The target is a bacterial DUF1844 domain-containing protein.

Target sequence: MTEKDSPVSIDFSTFAVSLGSAALMGLGLAKNPATGNFEKNLDSAKLHIDLLTMLKEKTKGNLTKEEEELLNALLYDTKMRYVEVVKGESKEETKAK

Starting nanobody, numbered sequentially: QVQLQESGGGLVQAGGSLRLSCTYSGQTLFTLALGWFRQAPGKERETVATIRRFTGSTQYADAVKGRFTISRDNAKDTVYLEMNSLKPEDTAVYYCASWDYVGGGVFSLNWGQGTQVTVSS

Backbone model:
Amino acid sequence: MTEKDSPVSIDFSTFAVSLGSAALMGLGLAKNPATGNFEKNLDSAKLHIDLLTMLKEKTKGNLTKEEEELLNALLYDTKMRYVEVVKGESKEETKAK
Amino acid sequence: QVQLQESGGGLVQAGGSLRLSCTYSGQTLFTLALGWFRQAPGKERETVATIRRFTGSTQYADAVKGRFTISRDNAKDTVYLEMNSLKPEDTAVYYCASWDYVGGGVFSLNWGQGTQVTVSS
Repeated sequence: MTEKDSPVSIDFSTFAVSLGSAALMGLGLAKNPATGNFEKNLDSAKLHIDLLTMLKEKTKGNLTKEEEELLNALLYDTKMRYVEVVKGESKEETKAK
Repeated sequence: QVQLQESGGGLVQAGGSLRLSCTYSGQTLFTLALGWFRQAPGKERETVATIRRFTGSTQYADAVKGRFTISRDNAKDTVYLEMNSLKPEDTAVYYCASWDYVGGGVFSLNWGQGTQVTVSS
């Protein structure tokens, strides 16, 4: 076995996780690996959550159980954190006023 | 961050069997693969077996094919290494590892602390 036999490759799970990761980066909850910094962009976060939603619709009935569970977990986690981030901003605005 | 905790190492006679466990925890949503590595004294750490978390696809080093089996239990976030027909040359510290997606096409390779396996003749 060599390092050329890395277990990570292009498949559905990798693609879905990449969209979830981009959503979390937009929420300011994961670092941008190129900069090492948290870089909030709510429009980008919402775009990637919408991409995950579209992916679920387009793959309906076509995923393994484990792939479907992953996609559902990604959607639940990113949507819940989106609401928390938006509520946190509303609370900060109220406090500042 | 993913935390990895190995268990199940010990002393066993040649020809014996041992089962290692690795529980992964923390921010595991982006963990796509897990594996076992080993490092004998004075040698480089080498891959023993890997498993893709969501497909169950496995790979094995030639030295362990037919003797070792990697498996997973996604409900428990646990990976196992069943080691049979153990030989003295299998003596090493065994490490659990995970491949975690961190964005931008980049994966982080994360390590546990290791568990000692000693095979006596």

Every structure here is a prediction, and each binding outcome is computed from the modelled interface rather than measured.

The nanobody's Phe54, in CDR2, rests against target Ser13 and Leu70. What does F54I do to the starting sequence? Predicted binding is much weaker, and the variant has no reliable pose. With these neighbouring residues, the smaller, branched side chain may be unable to stand in for the ring.

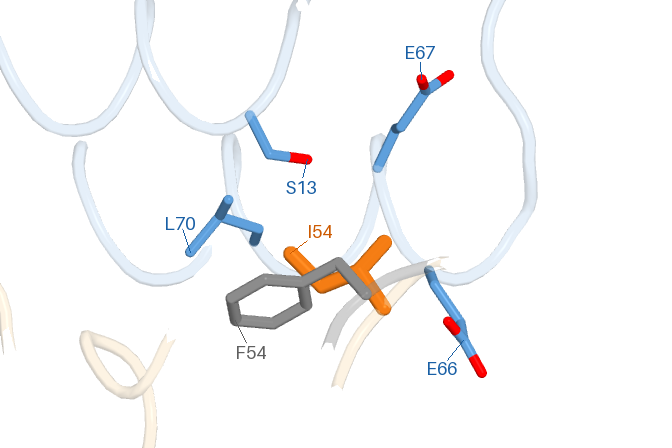
F54I beside target Ser13, Glu66, Glu67 and Leu70, with the old side chain gray, the new one orange and target residues blue. These views use one predicted model apiece and draw its polar contacts as dashes; some don't hold up in repeat predictions, and the text doesn't count them.

In CDR3, Tyr101 lies on target Val17, Ser18 and Ser21, while Phe107 meets target Val8. How do Y101Q and F107R fare together? They are expected to reduce affinity sharply. No convincing complex emerges. Putting polar side chains against two valines probably sacrifices hydrophobic packing, though the edits cannot be judged separately.

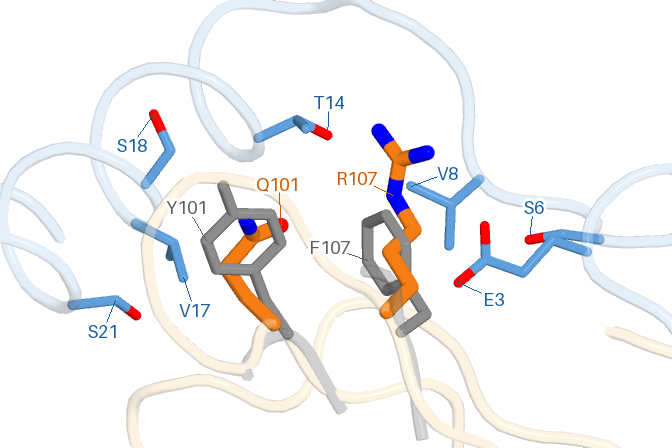
Y101Q and F107R with target Val8, Val17, Ser18 and Ser21.

Arg52 in CDR2 forms a salt bridge with target Asp11, packs against target Pro7 and hydrogen bonds to its backbone. Val102 in CDR3 only grazes target Ser21, Lys31 and Pro33. What follows from R52Y with V102T? This variant is a far poorer predicted binder and cannot be placed with confidence. Tyrosine lacks the charge to pair with Asp11, a plausible cause, although V102T may contribute.

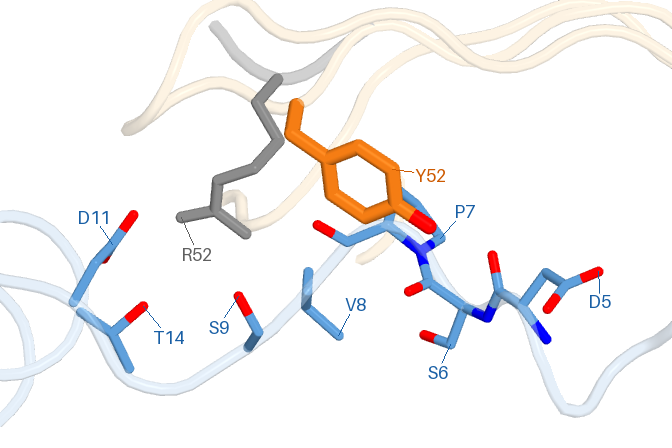
R52Y laid onto the parent's pose, near target Pro7, Ser9 and Asp11.

Thr50 in CDR2 sits against target Pro7. What happens when T50V exchanges its hydroxyl for a methyl group? Predicted binding becomes much weaker, with no dependable pose. Valine is similar in shape and ought to suit proline, so the contacts do not explain the result.

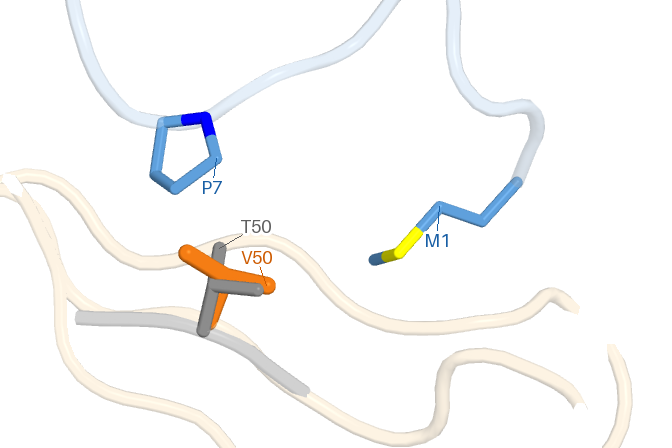
T50V laid onto the parent's pose, with target Met1 and Pro7.

Leu29 in CDR1 contacts target Leu74 and Asp77, and Phe54 contacts target Ser13 and Leu70. What is the effect of L29V plus F54M? A large reduction in affinity is expected, and the binding mode is uncertain. Both replacements are hydrophobic, so reach or shape may be at issue, but neither edit is tested alone.

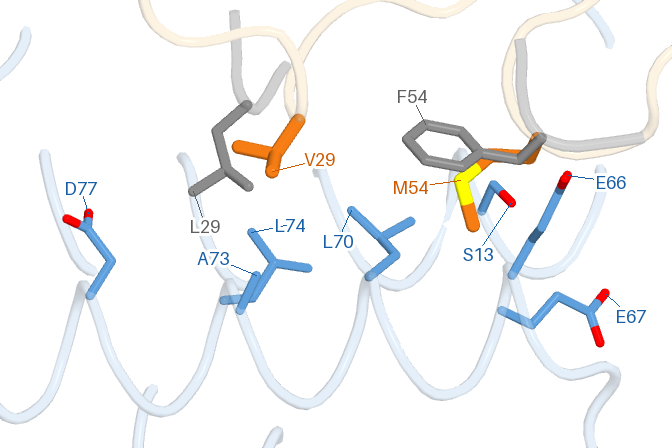
L29V and F54M laid onto the parent's pose, by target Ser13, Leu70, Leu74 and Asp77.

Arg52 engages target Pro7 and Asp11, while nearby Thr55 makes only glancing contact with target Asp11 and Glu66. How does the combination of R52K and T55E compare? Predicted binding is stronger, and this variant becomes the parent sequence.

Lys52 keeps the Asp11 salt bridge and trades the Pro7 contacts for a hydrogen bond to target Ser9. Glu55 packs against Asp11 and hydrogen bonds to the side chain and backbone of target Ser13. The nanobody's Phe54 gains contact with Glu66, while its framework Arg72 loses a salt bridge to that residue. The new bonds may outweigh these losses and the repulsion between Glu55 and target Asp11 and Glu67, though credit belongs to the pair of edits.

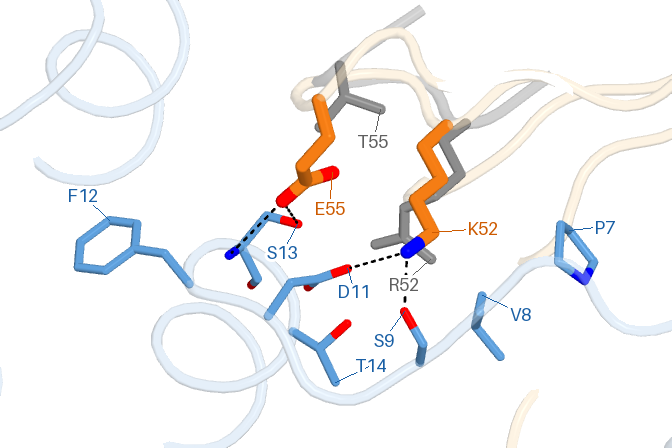
R52K and T55E near target Pro7, Ser9, Asp11 and Ser13.

Phe54 now touches target Ser13, Glu66 and Leu70. What does F54I do in this parent sequence? The edit is expected to enhance affinity and is carried forward with R52K and T55E. Ile54 keeps those contacts and adds target Glu67, while the nanobody's Val106 settles against target Pro33. The same edit was very costly in the starting sequence, so its value depends on context. Perhaps Lys52 and Glu55 hold CDR2 where a compact side chain fits well.

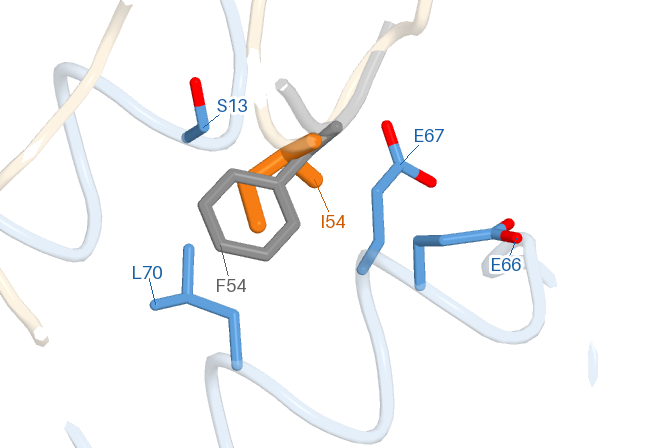
F54I among target Ser13, Glu66, Glu67 and Leu70.

In the updated parent sequence, Leu29 lies against target Ala73, Leu74 and Asp77. What comes of L29E? The variant is a much poorer predicted binder, lacking any trustworthy pose. Glutamate would set a negative charge beside Asp77 and a polar group against two nonpolar residues, both probably unfavorable.

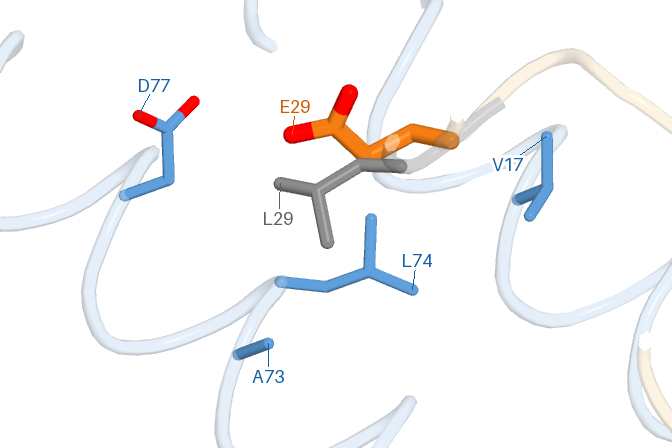
L29E laid onto the parent's pose, facing target Ala73, Leu74 and Asp77.

Leu29 covers that same patch, and Leu32, also in CDR1, contacts target Ser13, Thr14 and Val17. How do L29W and L32G perform together? Predicted binding is weaker. Trp29 reaches target Gly20, Leu24, Leu74 and Asp77, hydrogen bonding to the last, but Gly32 merely brushes target Val8. The nanobody's Phe107 picks up Thr14, while its Phe30 loses Gly20 and Leu74 and its Glu55 loses the Ser13 backbone bond. Tryptophan may crowd Phe30, glycine may leave a gap, or both.

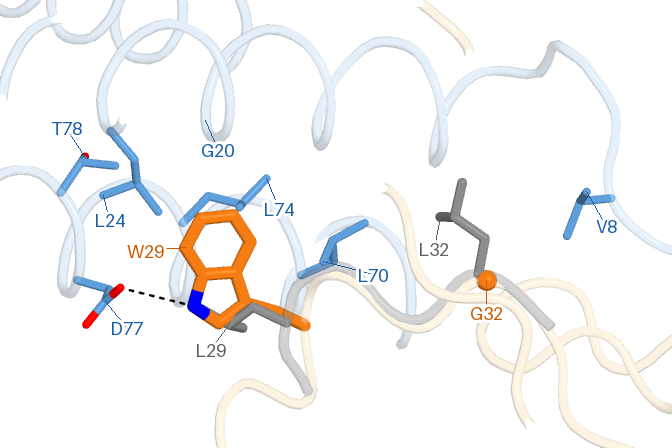
L29W and L32G with target Val8, Gly20, Leu24, Leu74 and Asp77.

What if L32I alone alters the leucine that touches target Ser13, Thr14 and Val17? Predicted binding is about the same, and the parent sequence keeps Leu32. Isoleucine retains only the Val17 contact, suggesting that a medium-sized hydrophobic group against this valine does most of the position's work.

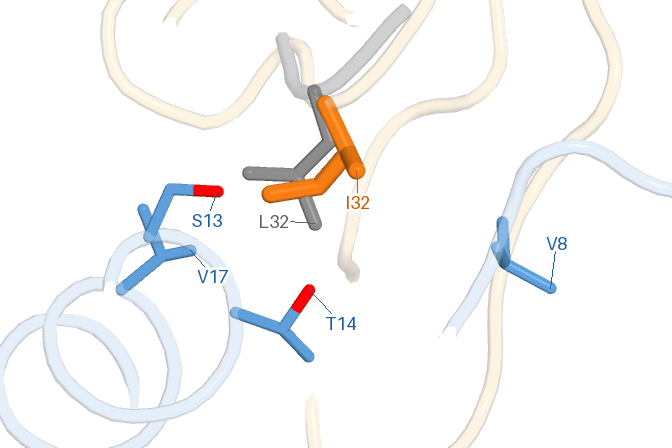
L32I near target Ser13, Thr14 and Val17.

Tyr101 spans target Val17, Ser18 and Ser21, whereas Gly103 in CDR3 sits at the fringe of target Ser21, Met25 and Pro33. What results from Y101D with G103L? Expected affinity is greatly reduced. Asp101 still meets Val17 and Ser18 and hydrogen bonds to Ser21, and Leu103 packs against Met25 and Pro33. However, the nanobody's Leu32 loses target Ser13 and its Val106 loses Pro33. A small charged group may be a poor substitute for the ring, or the loop may need glycine's flexibility.

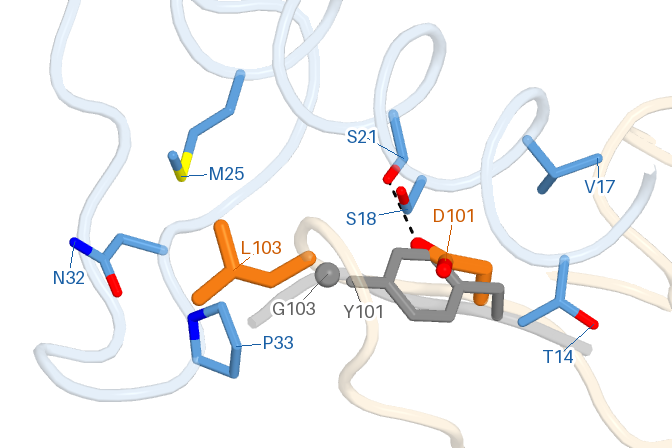
Y101D and G103L beside target Val17, Ser18, Ser21, Met25 and Pro33.

Ile54 contacts target Ser13, Glu66, Glu67 and Leu70, and Phe107 rests on target Val8. How does a variant with I54P and F107L rank? It is a far poorer predicted binder. Leu107 keeps Val8, but Pro54 no longer reaches Leu70. The nanobody's Glu55 loses both hydrogen bonds to Ser13, and its Leu32 also leaves that residue. Proline's constrained backbone may distort CDR2, although this pair alone cannot establish that.

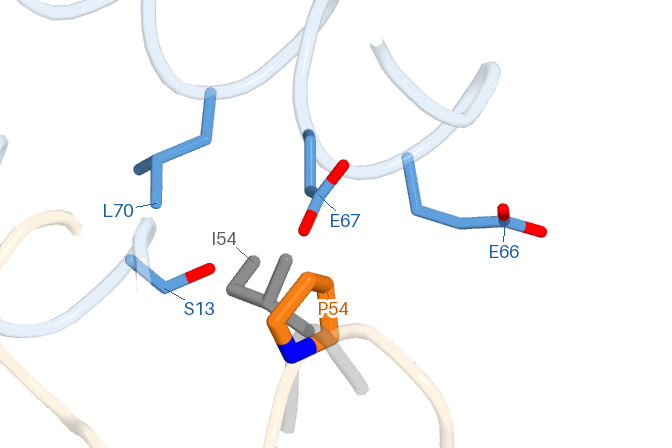
I54P with target Ser13, Glu66, Glu67 and Leu70.

Gly103 skims target Ser21, Met25 and Pro33, and Gly104 skims the latter two. What happens with G103P and G104D? These edits are expected to reduce affinity. Both new side chains touch Pro33, and Pro103 also packs against Met25. Meanwhile the nanobody's Val106 loses Pro33 and its Glu55 loses the bond to the target's Ser13 backbone. Replacing two glycines may restrict CDR3 more than the added packing repays.

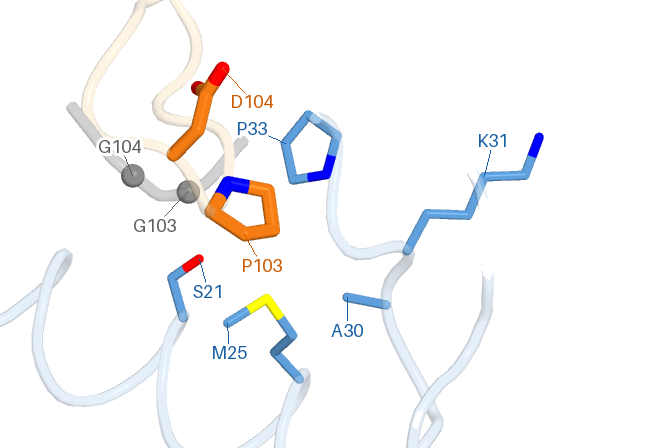
G103P and G104D near target Ser21, Met25 and Pro33.

Leu32 sits against target Ser13, Thr14 and Val17. What is the outcome of L32Y? Predicted binding is much weaker. The pose shifts, leaving Tyr32 touching only Ser13. The nanobody's Glu55 moves away from target Glu67, a like charge, but also loses both Ser13 hydrogen bonds. The ring seems too bulky for a space that accepts leucine or isoleucine.

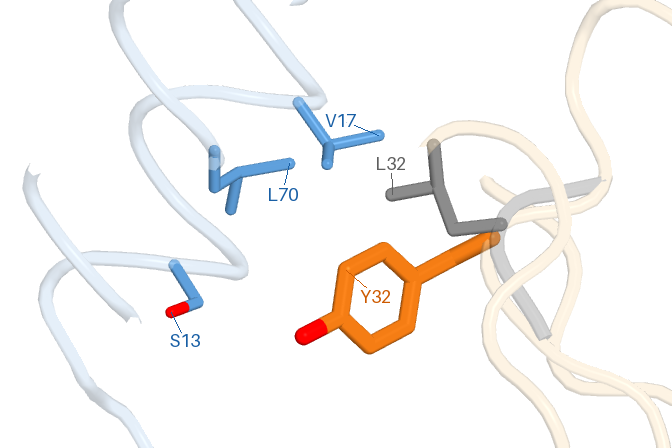
L32Y with the old binder laid onto the new pose, by target Ser13, Val17 and Leu70.

Glu55 hydrogen bonds to target Ser13, packs against target Asp11 and lies close to the negative charges of Asp11 and target Glu67. How does E55W change matters? It makes a much poorer predicted binder, with no well-defined complex. Tryptophan removes the repulsion, but its side chain cannot accept hydrogen bonds as a carboxylate does and may be too large for the site.

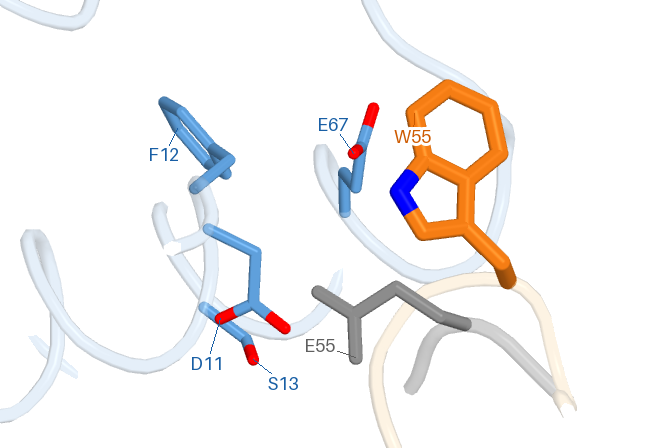
E55W laid onto the parent's pose, near target Asp11, Ser13 and Glu67.

Phe107 packs against target Val8. What does F107L do by itself? Expected affinity is essentially unchanged, and the edit is not kept. Leu107 maintains the contact, so a nonpolar side chain appears sufficient without a ring. This also points to I54P as the likely source of the loss when the two edits were combined.

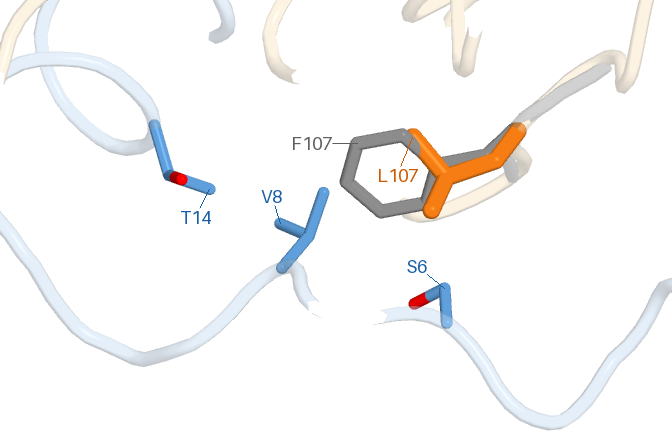
F107L beside target Ser6, Val8 and Thr14.

Leu29 meets target Ala73, Leu74 and Asp77. How does L29Q, which introduces a neutral amide, turn out? Predicted binding is far weaker, and no reliable placement is found. Since glutamine and glutamate both fare badly, repulsion by Asp77 is unlikely to be the whole explanation. The loss of leucine's hydrophobic fit could account for both.

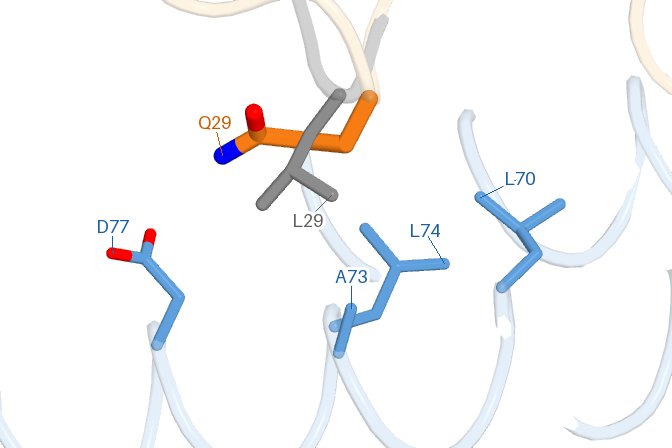
L29Q laid onto the parent's pose, with target Ala73, Leu74 and Asp77.

What follows when L32P replaces the leucine lying on target Ser13, Thr14 and Val17? The edit is expected to reduce affinity substantially. Pro32 touches only target Val8, and the nanobody's Val106 loses target Pro33. Like glycine and tyrosine at this position, proline misses Val17, which supports the importance of that contact. It may also bend CDR1.

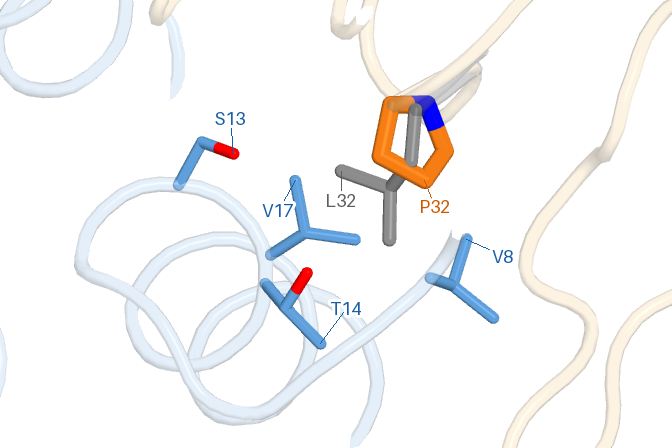
L32P among target Val8, Ser13, Thr14 and Val17.

Ala33 in CDR1 packs against target Pro7, and Lys52 forms a salt bridge with target Asp11. What do A33M and K52N do together? Predicted binding is much weaker, and the pose is unresolved. Methionine may crowd Pro7, while asparagine cannot supply the charge that pairs with Asp11. Either could be responsible.

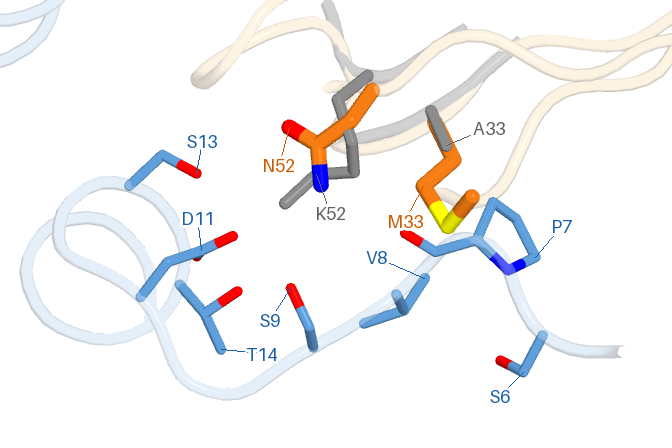
A33M and K52N laid onto the parent's pose, near target Pro7 and Asp11.

The best design carries R52K, F54I and T55E. It is a far better predicted binder than the starting nanobody, although its modelled interface is only moderately confident.

Final sequence: QVQLQESGGGLVQAGGSLRLSCTYSGQTLFTLALGWFRQAPGKERETVATIKRIEGSTQYADAVKGRFTISRDNAKDTVYLEMNSLKPEDTAVYYCASWDYVGGGVFSLNWGQGTQVTVSS

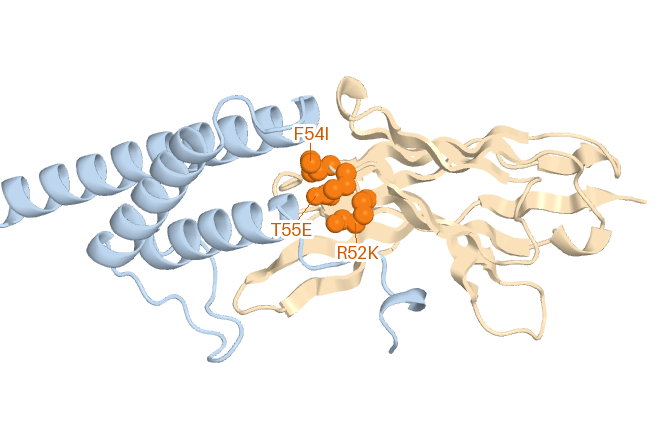
The final complex, with the target pale blue, the binder pale orange and side chains that differ from the start shown as orange spheres.

The predictions favor a binder that covers the target's helices with well-fitted hydrophobic side chains. Leu29 suits target Ala73 and Leu74, and leucine or isoleucine at position 32 suits target Val17. The nanobody's Phe30, never edited, spans target Val17, Leu24 and Leu74, while its Tyr101 lies over Val17, Ser18 and Ser21. Along the target's N-terminal loop, the nanobody's Ala33, Thr50 and Trp99 surround Pro7, and either phenylalanine or leucine at position 107 serves against Val8.

In CDR2, the favored arrangement is a positive charge at position 52 for target Asp11 and glutamate at 55 to hydrogen bond with target Ser13. Isoleucine at 54, against target Leu70, is favored once Lys52 and Glu55 are present.

The predictions argue against polar residues at binder position 29, valine at 50, tyrosine or proline at 32, tryptophan at 55 and probably proline at 54. Paired edits also suggest, less firmly, keeping the charge at 52, the ring at 101 and the glycines at 103 and 104. New contacts are no assurance of stronger predicted binding, especially when they come at the expense of packing on target Val17 or hydrogen bonds to target Ser13.